# Mutating a minibinder against a bacterial glyoxalase-family protein

The target is a bacterial protein of the glyoxalase/bleomycin resistance protein/dioxygenase superfamily.

Target sequence: MNVRDLGQARTYYDEFMPLVGFEIFFAADEEFSYRPAGGKPGTYLFFYPALEDGDYSRHRPGLQHLAFMVKTREEVDRLHEWAVKRGANVLYEPQEFPQYGPTYYAVFWEGPDGVTLEAVCHR

Starting binder sequence: MSYLERWKLVAEHIEKDVKNVEASAYEKEEDGKKNVYLSVEDKDSGVKYDILVNPKNIVALTVYKDEDGNLIVEVADYLSGKIDVEPF

Computed backbone of the complex, before any changes:
Amino acid sequence: MNVRDLGQARTYYDEFMPLVGFEIFFAADEEFSYRPAGGKPGTYLFFYPALEDGDYSRHRPGLQHLAFMVKTREEVDRLHEWAVKRGANVLYEPQEFPQYGPTYYAVFWEGPDGVTLEAVCHR
Amino acid sequence: MSYLERWKLVAEHIEKDVKNVEASAYEKEEDGKKNVYLSVEDKDSGVKYDILVNPKNIVALTVYKDEDGNLIVEVADYLSGKIDVEPF
């Protein structure tokens, strides 16, 4: 994941990642990464400084969004509240998306550099 | 830490976090270039993944066993559309 400002992005993600069950894995001057907390298997997520300037867009070829799987609808609601408190641009408030599945409950917002983030519960 | 040491650390955590797998990272010289590989083996089935890890281009690595006990290894880069981020 490329970011414009490694320090600002890390500040954001260090606060965000525990809310979705992740912890810091490795941090250095030119990179940082997260892993599932509590010794659980799952996704390792890697962050690097962007080598070129440019605006993110989910409408161009490339990364469309990151979807964070959470266990409960209450977690989706809390992530929405957290994002709003930070002045995030909320793309879709917490709601059902039956076109994606019968119990699909999610929130979509813009994170650092305008990247599209989703928190989703399948229950 | 070196790029190889980073992936050795990833392999150590995979062995700790995922039941009954063996994982390692190693360098291999190919066409005059040093490549780093992540190896993950399911000790139950003997199924093995041997993954060329691109330097600094990997966005996400997901490693788990599914409901049927099958070892799943997924790598996403910046050309991936949607990336599902799982804490299991």

All structures here are computed, and the effects on binding are predictions that no experiment has tested.

## The binder's loops and helix

Round 1 checks Ser80Gly/Glu86Ile in silico, and it looks like a downgrade, so the starting design remains the running best. Binder Ser80 and Glu86 originally make backbone hydrogen bonds to target Leu63 and Thr43, respectively, and Glu86 also rests against target Met69. The variant cannot be placed reliably. Glycine may loosen its loop, or isoleucine may fit poorly, but the two effects cannot be separated.

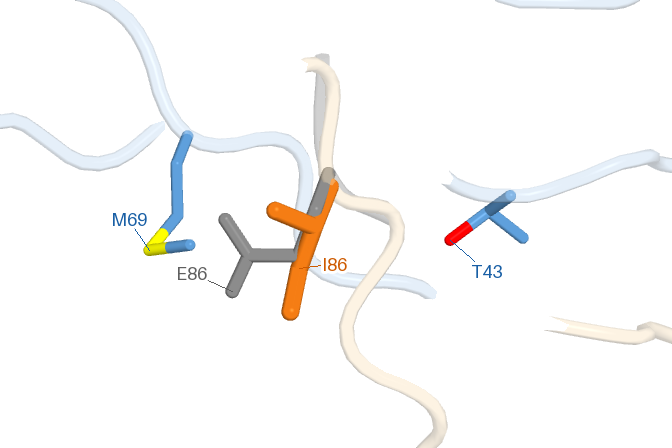
Glu86Ile, with the old side chain in gray, the new one in orange, and target Thr43 and Met69 in blue. Throughout, dashed lines are the polar contacts of just the one model drawn; the text counts only contacts that most of the models share.

After Asp17Ala/Tyr78Glu in round 2, the predicted affinity is far higher, and both mutations are carried forward. Binder Ala17 still touches target Lys40 and Pro41 but leaves Gly39, while position 78 keeps its backbone bond to target Leu63. Along the binder's helix, Val10, His13 and Ile14 now engage target Tyr44, with His13 giving up a hydrogen bond to target Arg35. Small, helix-favoring alanine may let the helix settle onto Tyr44, although Glu78 could also contribute.

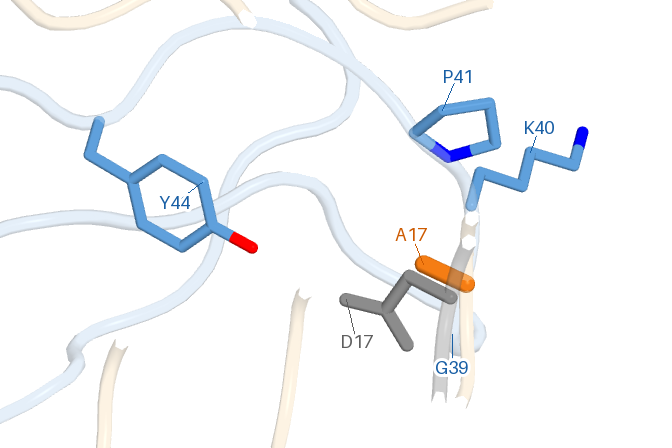
Asp17Ala with target Gly39, Lys40, Pro41 and Tyr44.

## The pairing strands and nearby loops

In round 3, Val59Met/Ile83Val seems inconsequential for modeled binding and is not kept. Binder Met59 retains its contact with target Met1 and backbone bond to Phe46, and also reaches Leu63. Binder Val83, like isoleucine, lies against target Leu63 and Leu66 and pairs with the His65 and Ala67 backbone. Both sites appear to allow some variation among hydrophobic side chains.

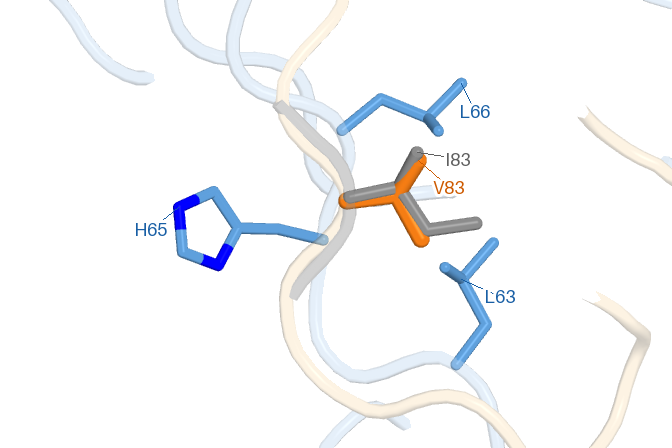
Ile83Val beside target Leu63, His65 and Leu66.

Round 4 sets Pro55Arg/Val75Ser against the running best, and its computed binding is superior, so both mutations stay. Neither position touches the target consistently, before or after. Elsewhere, binder Val85 gains contact with target Ala67, and binder Pro87 with target Gly21. The effect may be indirect, through the binder's own shape, but the contacts do not establish a cause.

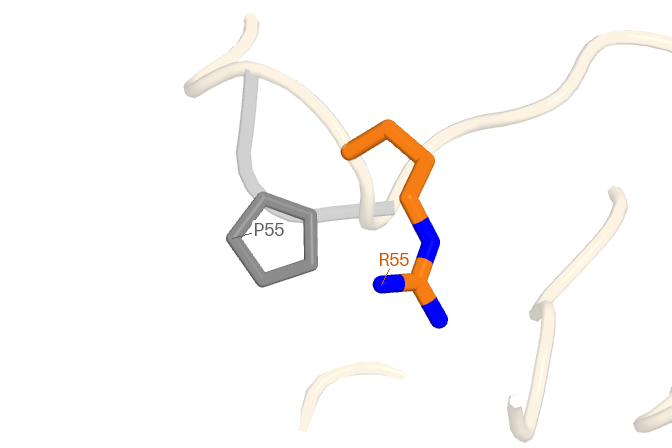
Pro55Arg, with the old binder overlaid on the new pose and no target residue near enough to draw.

If the binder is given Gly81Ser, as in round 5, it is expected to bind about the same, so glycine stays. Serine keeps the backbone bond to target Gln64 and adds one to His65, while binder Lys82 loses a hydrogen bond to target Tyr104. The gain and loss may offset each other.

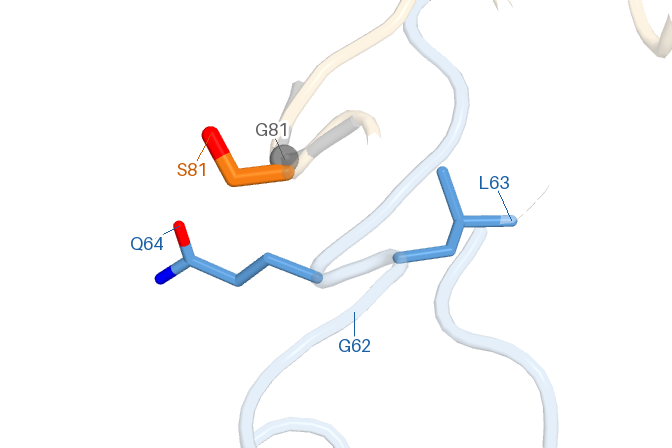
Gly81Ser beside target Gly62, Leu63 and Gln64.

Per the model, Val59Gln in round 6 moves binding sharply downward, and it is dropped. Glutamine preserves the backbone bond to target Phe46 but loses valine's packing against target Met1, and binder Glu78 loses its bond to target Leu63. A polar amide probably suits this hydrophobic site poorly, since burying it means shedding water without an assured replacement partner.

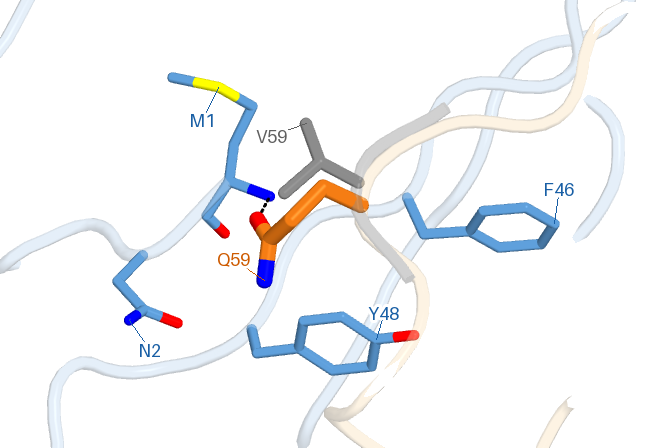
Val59Gln with target Met1, Asn2, Phe46 and Tyr48.

## Contacts near the binder's termini

Round 7 tries Met1Ile in silico; it looks like a wash and is set aside. The binder's Met1 only grazes target Phe26, and isoleucine finds no lasting partner, so there is probably little to lose here.

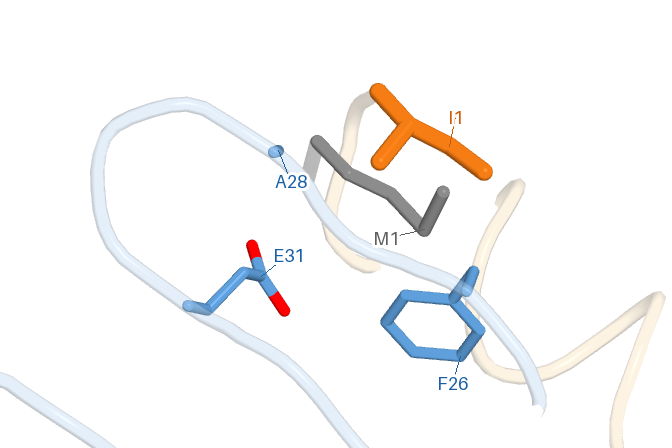
Binder mutation Met1Ile near target Phe26, Ala28 and Glu31.

After Arg6Asn/Glu78Pro in round 8, the predicted affinity is lower, and the running best stands. Binder Asn6 still touches target Phe26, but this short, neutral residue cannot make arginine's salt bridge to target Glu31. Binder Pro78 keeps the backbone bond to target Leu63. The lost charge pair is a plausible cause, though proline's rigidity may also matter.

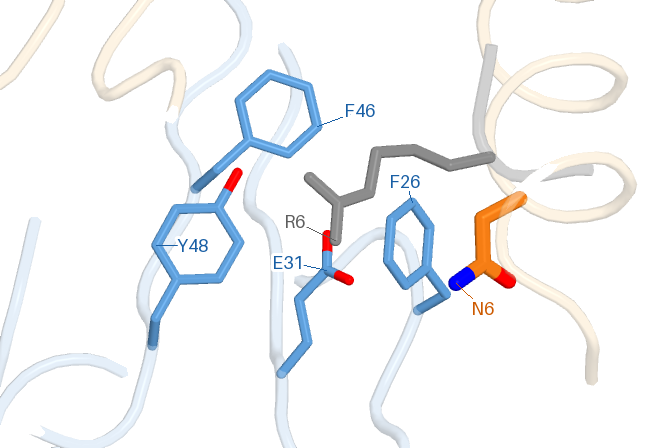
Arg6Asn with target Phe26, Glu31, Phe46 and Tyr48.

Placed in the running best in round 9, Pro87Ile seems favorable to modeled binding and is carried forward. Proline touches target Gly21, Phe22 and Met69. Isoleucine keeps Gly21 and Phe22, leaves Met69, and reaches Pro36 and Lys40. This lone mutation accounts for the gain, probably because its branched hydrocarbon covers the patch better than proline's compact ring.

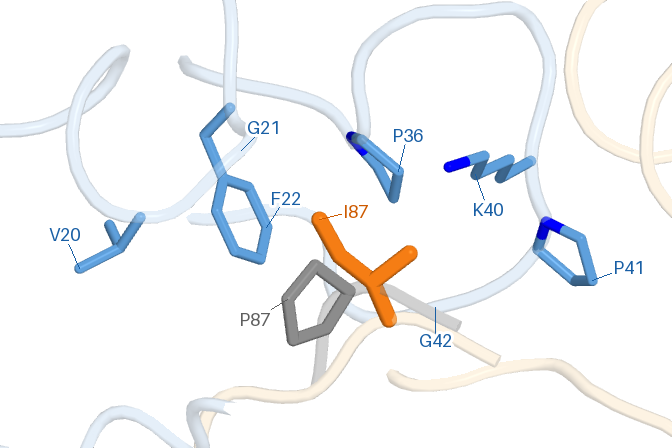
Pro87Ile among target residues including Gly21, Phe22, Pro36 and Lys40.

## Along the target's strands

In round 10, the Val59Leu/Val63His variant is compared with the running best; its computed binding is far inferior, and it is discarded. Binder Leu59 keeps valine's contacts. Binder Val63 offers only a backbone bond to target Gly42, whereas histidine also presses against Pro41, Gly42 and Tyr44. The binder shifts, and its His13 loses contact with target Arg35 and the hydrogen bond to Tyr44. Bulk at 63 may displace the helix, although leucine cannot be cleared of blame. New local contacts need not improve the whole interface.

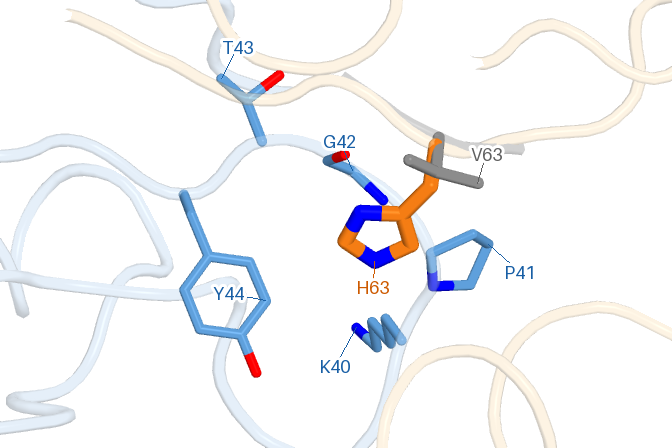
Val63His beside the target stretch from Lys40 to Tyr44.

Given Val59Glu in round 11, the binder is expected to bind far worse, so valine stays. Glutamate maintains the contacts with target Met1 and Phe46, but binder Glu78 again loses its bond to target Leu63. Together with glutamine's result and the apparent tolerance of methionine, this suggests that polarity matters more than length at 59.

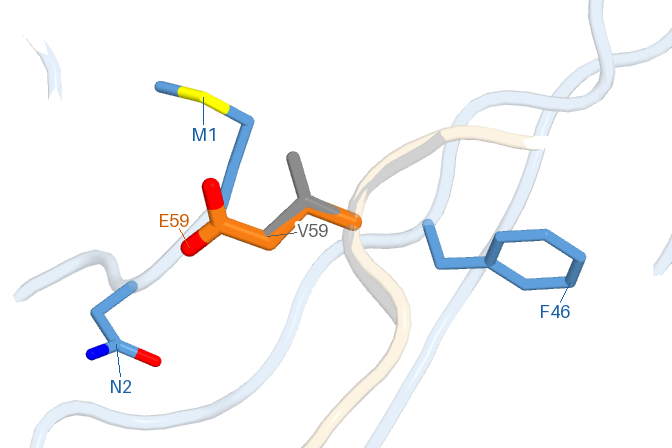
Val59Glu with target Met1, Asn2 and Phe46.

According to the model, Ala60Arg/Leu61Tyr in round 12 sends binding steeply downward, and neither mutation is kept. Binder Ala60 sits in light contact with target Thr43, Tyr44 and Leu45, while binder Leu61 both packs against Tyr44 and pairs with its backbone. No dependable bound arrangement emerges for the variant. The larger side chains may keep the strands apart, but there are no new contacts to confirm this.

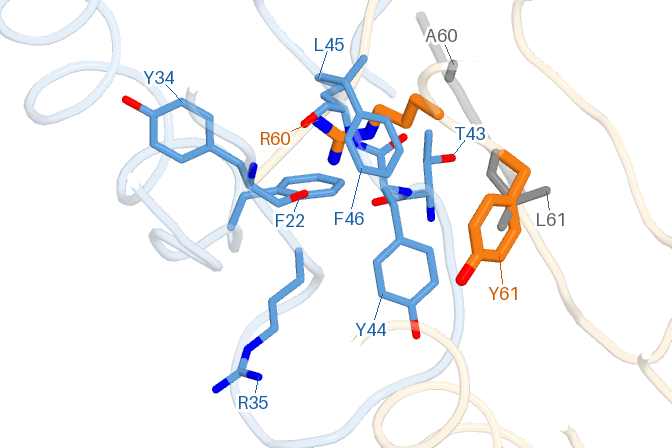
Ala60Arg/Leu61Tyr overlaid on the earlier design's pose, with target Phe22, Tyr34, Arg35 and Thr43 through Phe46.

Checked in silico in round 13, Leu61Ile/Ile83Pro looks like a large downgrade and is rejected. Binder Ile61 keeps its backbone bond to target Tyr44 but now leans on Phe46. Binder Pro83 merely brushes target Met69, losing the packing against Leu63 and Leu66 and the pairing with His65 and Ala67, and the binder moves. Proline lacks the amide hydrogen that strand pairing uses, making it the likelier cause.

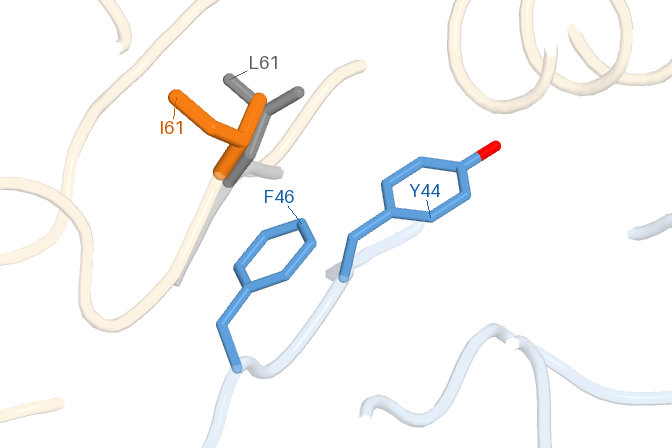
Leu61Ile beside target Tyr44 and Phe46.

After Lys82Arg/Ile83Val in round 14, the predicted affinity is about the same, and the running best is unchanged. Binder Arg82 keeps lysine's contact with target His65 and adds a hydrogen bond to Tyr104 and a salt bridge to Glu118. Binder Val83 again preserves isoleucine's contacts. The new polar bonds may only repay the cost of removing water from those groups.

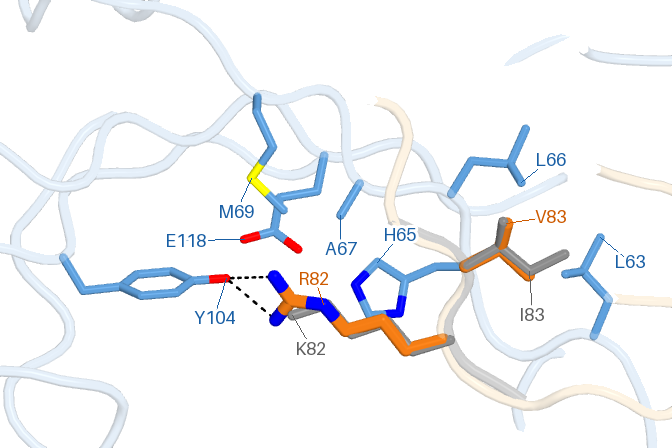
Lys82Arg/Ile83Val with target residues including Leu63, His65, Leu66, Tyr104 and Glu118.

## Flanking loops and the target's aromatic face

In round 15, Leu79Tyr appears to make little difference to modeled binding and is not adopted. Either side chain only skims target Gly62, so the aromatic ring apparently finds no extra surface to use.

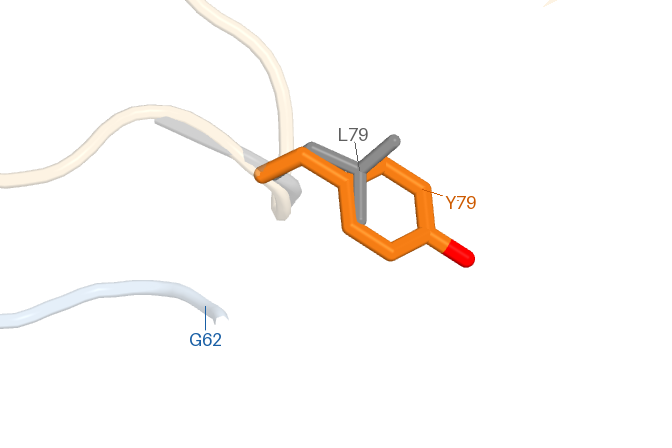
Leu79Tyr near target Gly62.

Round 16 sets Ile58Ala against the running best and finds its predicted binding far inferior, so isoleucine stays. Alanine retains the backbone hydrogen bond to target Tyr48 but no longer reaches Phe46, and binder Asn57 loses contact with target Tyr48. Binder Arg55 gains contacts with target Tyr48, Pro49 and Leu51, which apparently cannot replace hydrophobic cover over Phe46.

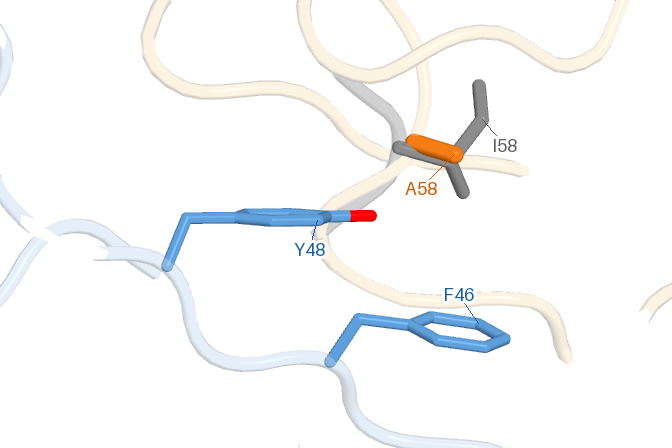
Ile58Ala with target Phe46 and Tyr48.

If given His13Asn/Thr62Glu, as in round 17, the binder is predicted to bind much worse, and the pair is dropped. Binder Asn13 still hydrogen-bonds to target Tyr44 but trades contact with Arg35 for Phe25, while binder Glu62 keeps the hydrogen bond to target Thr43. Binder Leu9, Ile14 and Ala17 lose interactions with target Phe25, Tyr44 and Pro41, respectively. The helix seems less well seated, and either mutation could be responsible.

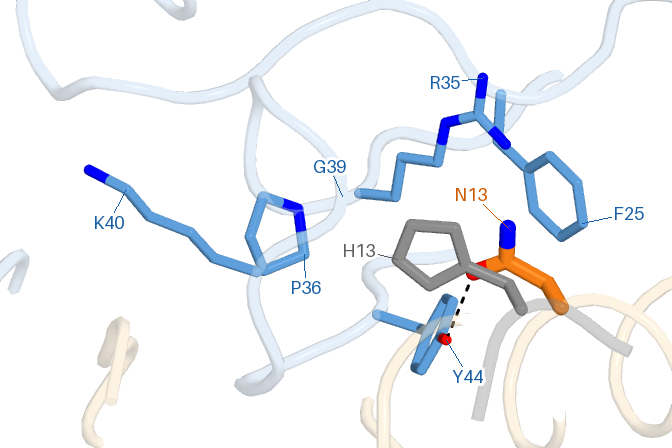
His13Asn among target residues including Phe25, Arg35 and Tyr44.

Per the model, binding moves downward with His13Gly/Ile58Leu in round 18, so neither is retained. Binder Gly13 loses target Arg35 and scarcely meets Tyr44, and binder Ile14 also lets go of that tyrosine. Binder Leu58 misses target Phe46, as alanine does, hinting that shape matters alongside hydrophobicity. Glycine may also destabilize the helix, but each mutation's share is unknown.

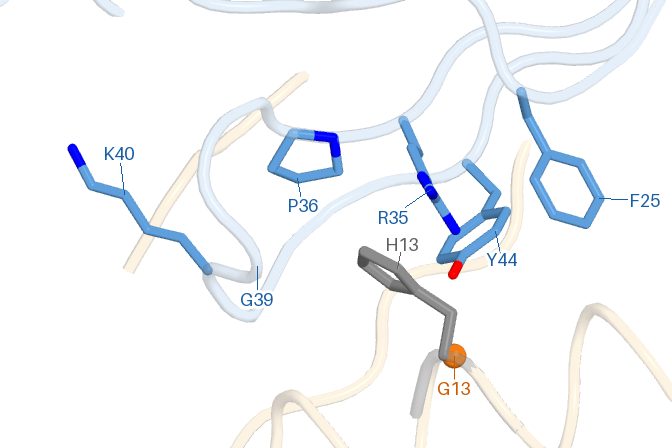
His13Gly with target residues including Phe25, Arg35 and Tyr44.

Round 19 checks Leu9Ile in silico, and it looks like a draw, so leucine stays. Both isomers rest on target Phe25. Binder His13 gains contact with that ring, while binder Ile14 loses its hydrogen bond to target Tyr44 and binder Ala17 leaves target Pro41. Those losses also occur in round 17, so alone they probably do not explain its decline.

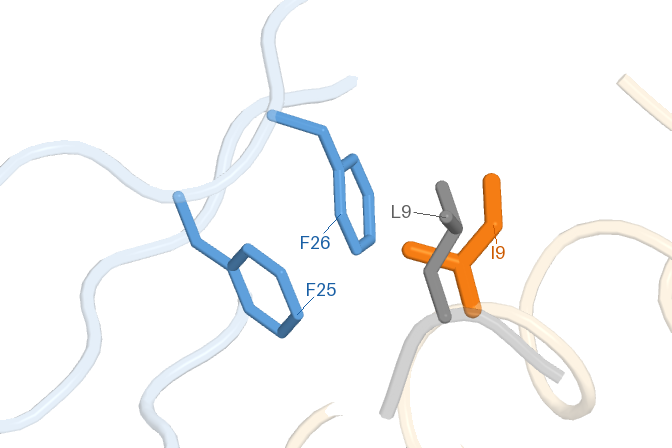
Leu9Ile beside target Phe25 and Phe26.

## The whole interface

The overall best design carries Asp17Ala/Pro55Arg/Val75Ser/Tyr78Glu/Pro87Ile. Its interface is modeled with confidence, and it is predicted to bind far better than the starting design.

Final binder sequence: MSYLERWKLVAEHIEKAVKNVEASAYEKEEDGKKNVYLSVEDKDSGVKYDILVNRKNIVALTVYKDEDGNLIVESADELSGKIDVEIF

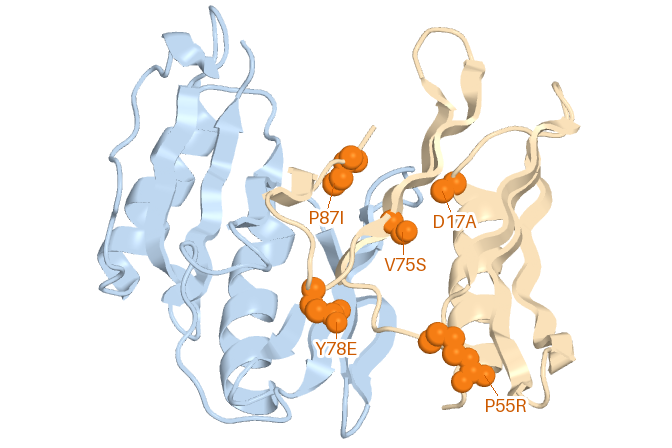
The final complex, with the target in pale blue, the binder in pale orange, and side chains that differ from the start as orange spheres.

The predictions favor a binder that pairs its backbone with two stretches of the target: binder positions 59, 61 and 63 with target Phe46, Tyr44 and Gly42, and binder 83 and 85 with target His65, Ala67 and Met69. They favor hydrophobic side chains here, with valine or methionine at 59 and isoleucine or valine at 83.

Around these strands, they favor binder Ile58 over target Phe46 and binder Ile87 beside target Phe22 and Pro36. The preferred helix has Arg6 facing target Glu31, leucine or isoleucine at 9 on target Phe25, and His13 against target Tyr44. Binder Ala17 with Glu78, and Arg55 with Ser75, are supported only as pairs.

The clearest things to avoid are glutamine or glutamate at 59 and trimming 58 to alanine. Paired mutations also argue, less directly, against proline at 83 and bulkier residues at 60 through 63. Extra polar bonds at 81 or 82 and an aromatic ring at 79 bring no predicted gain.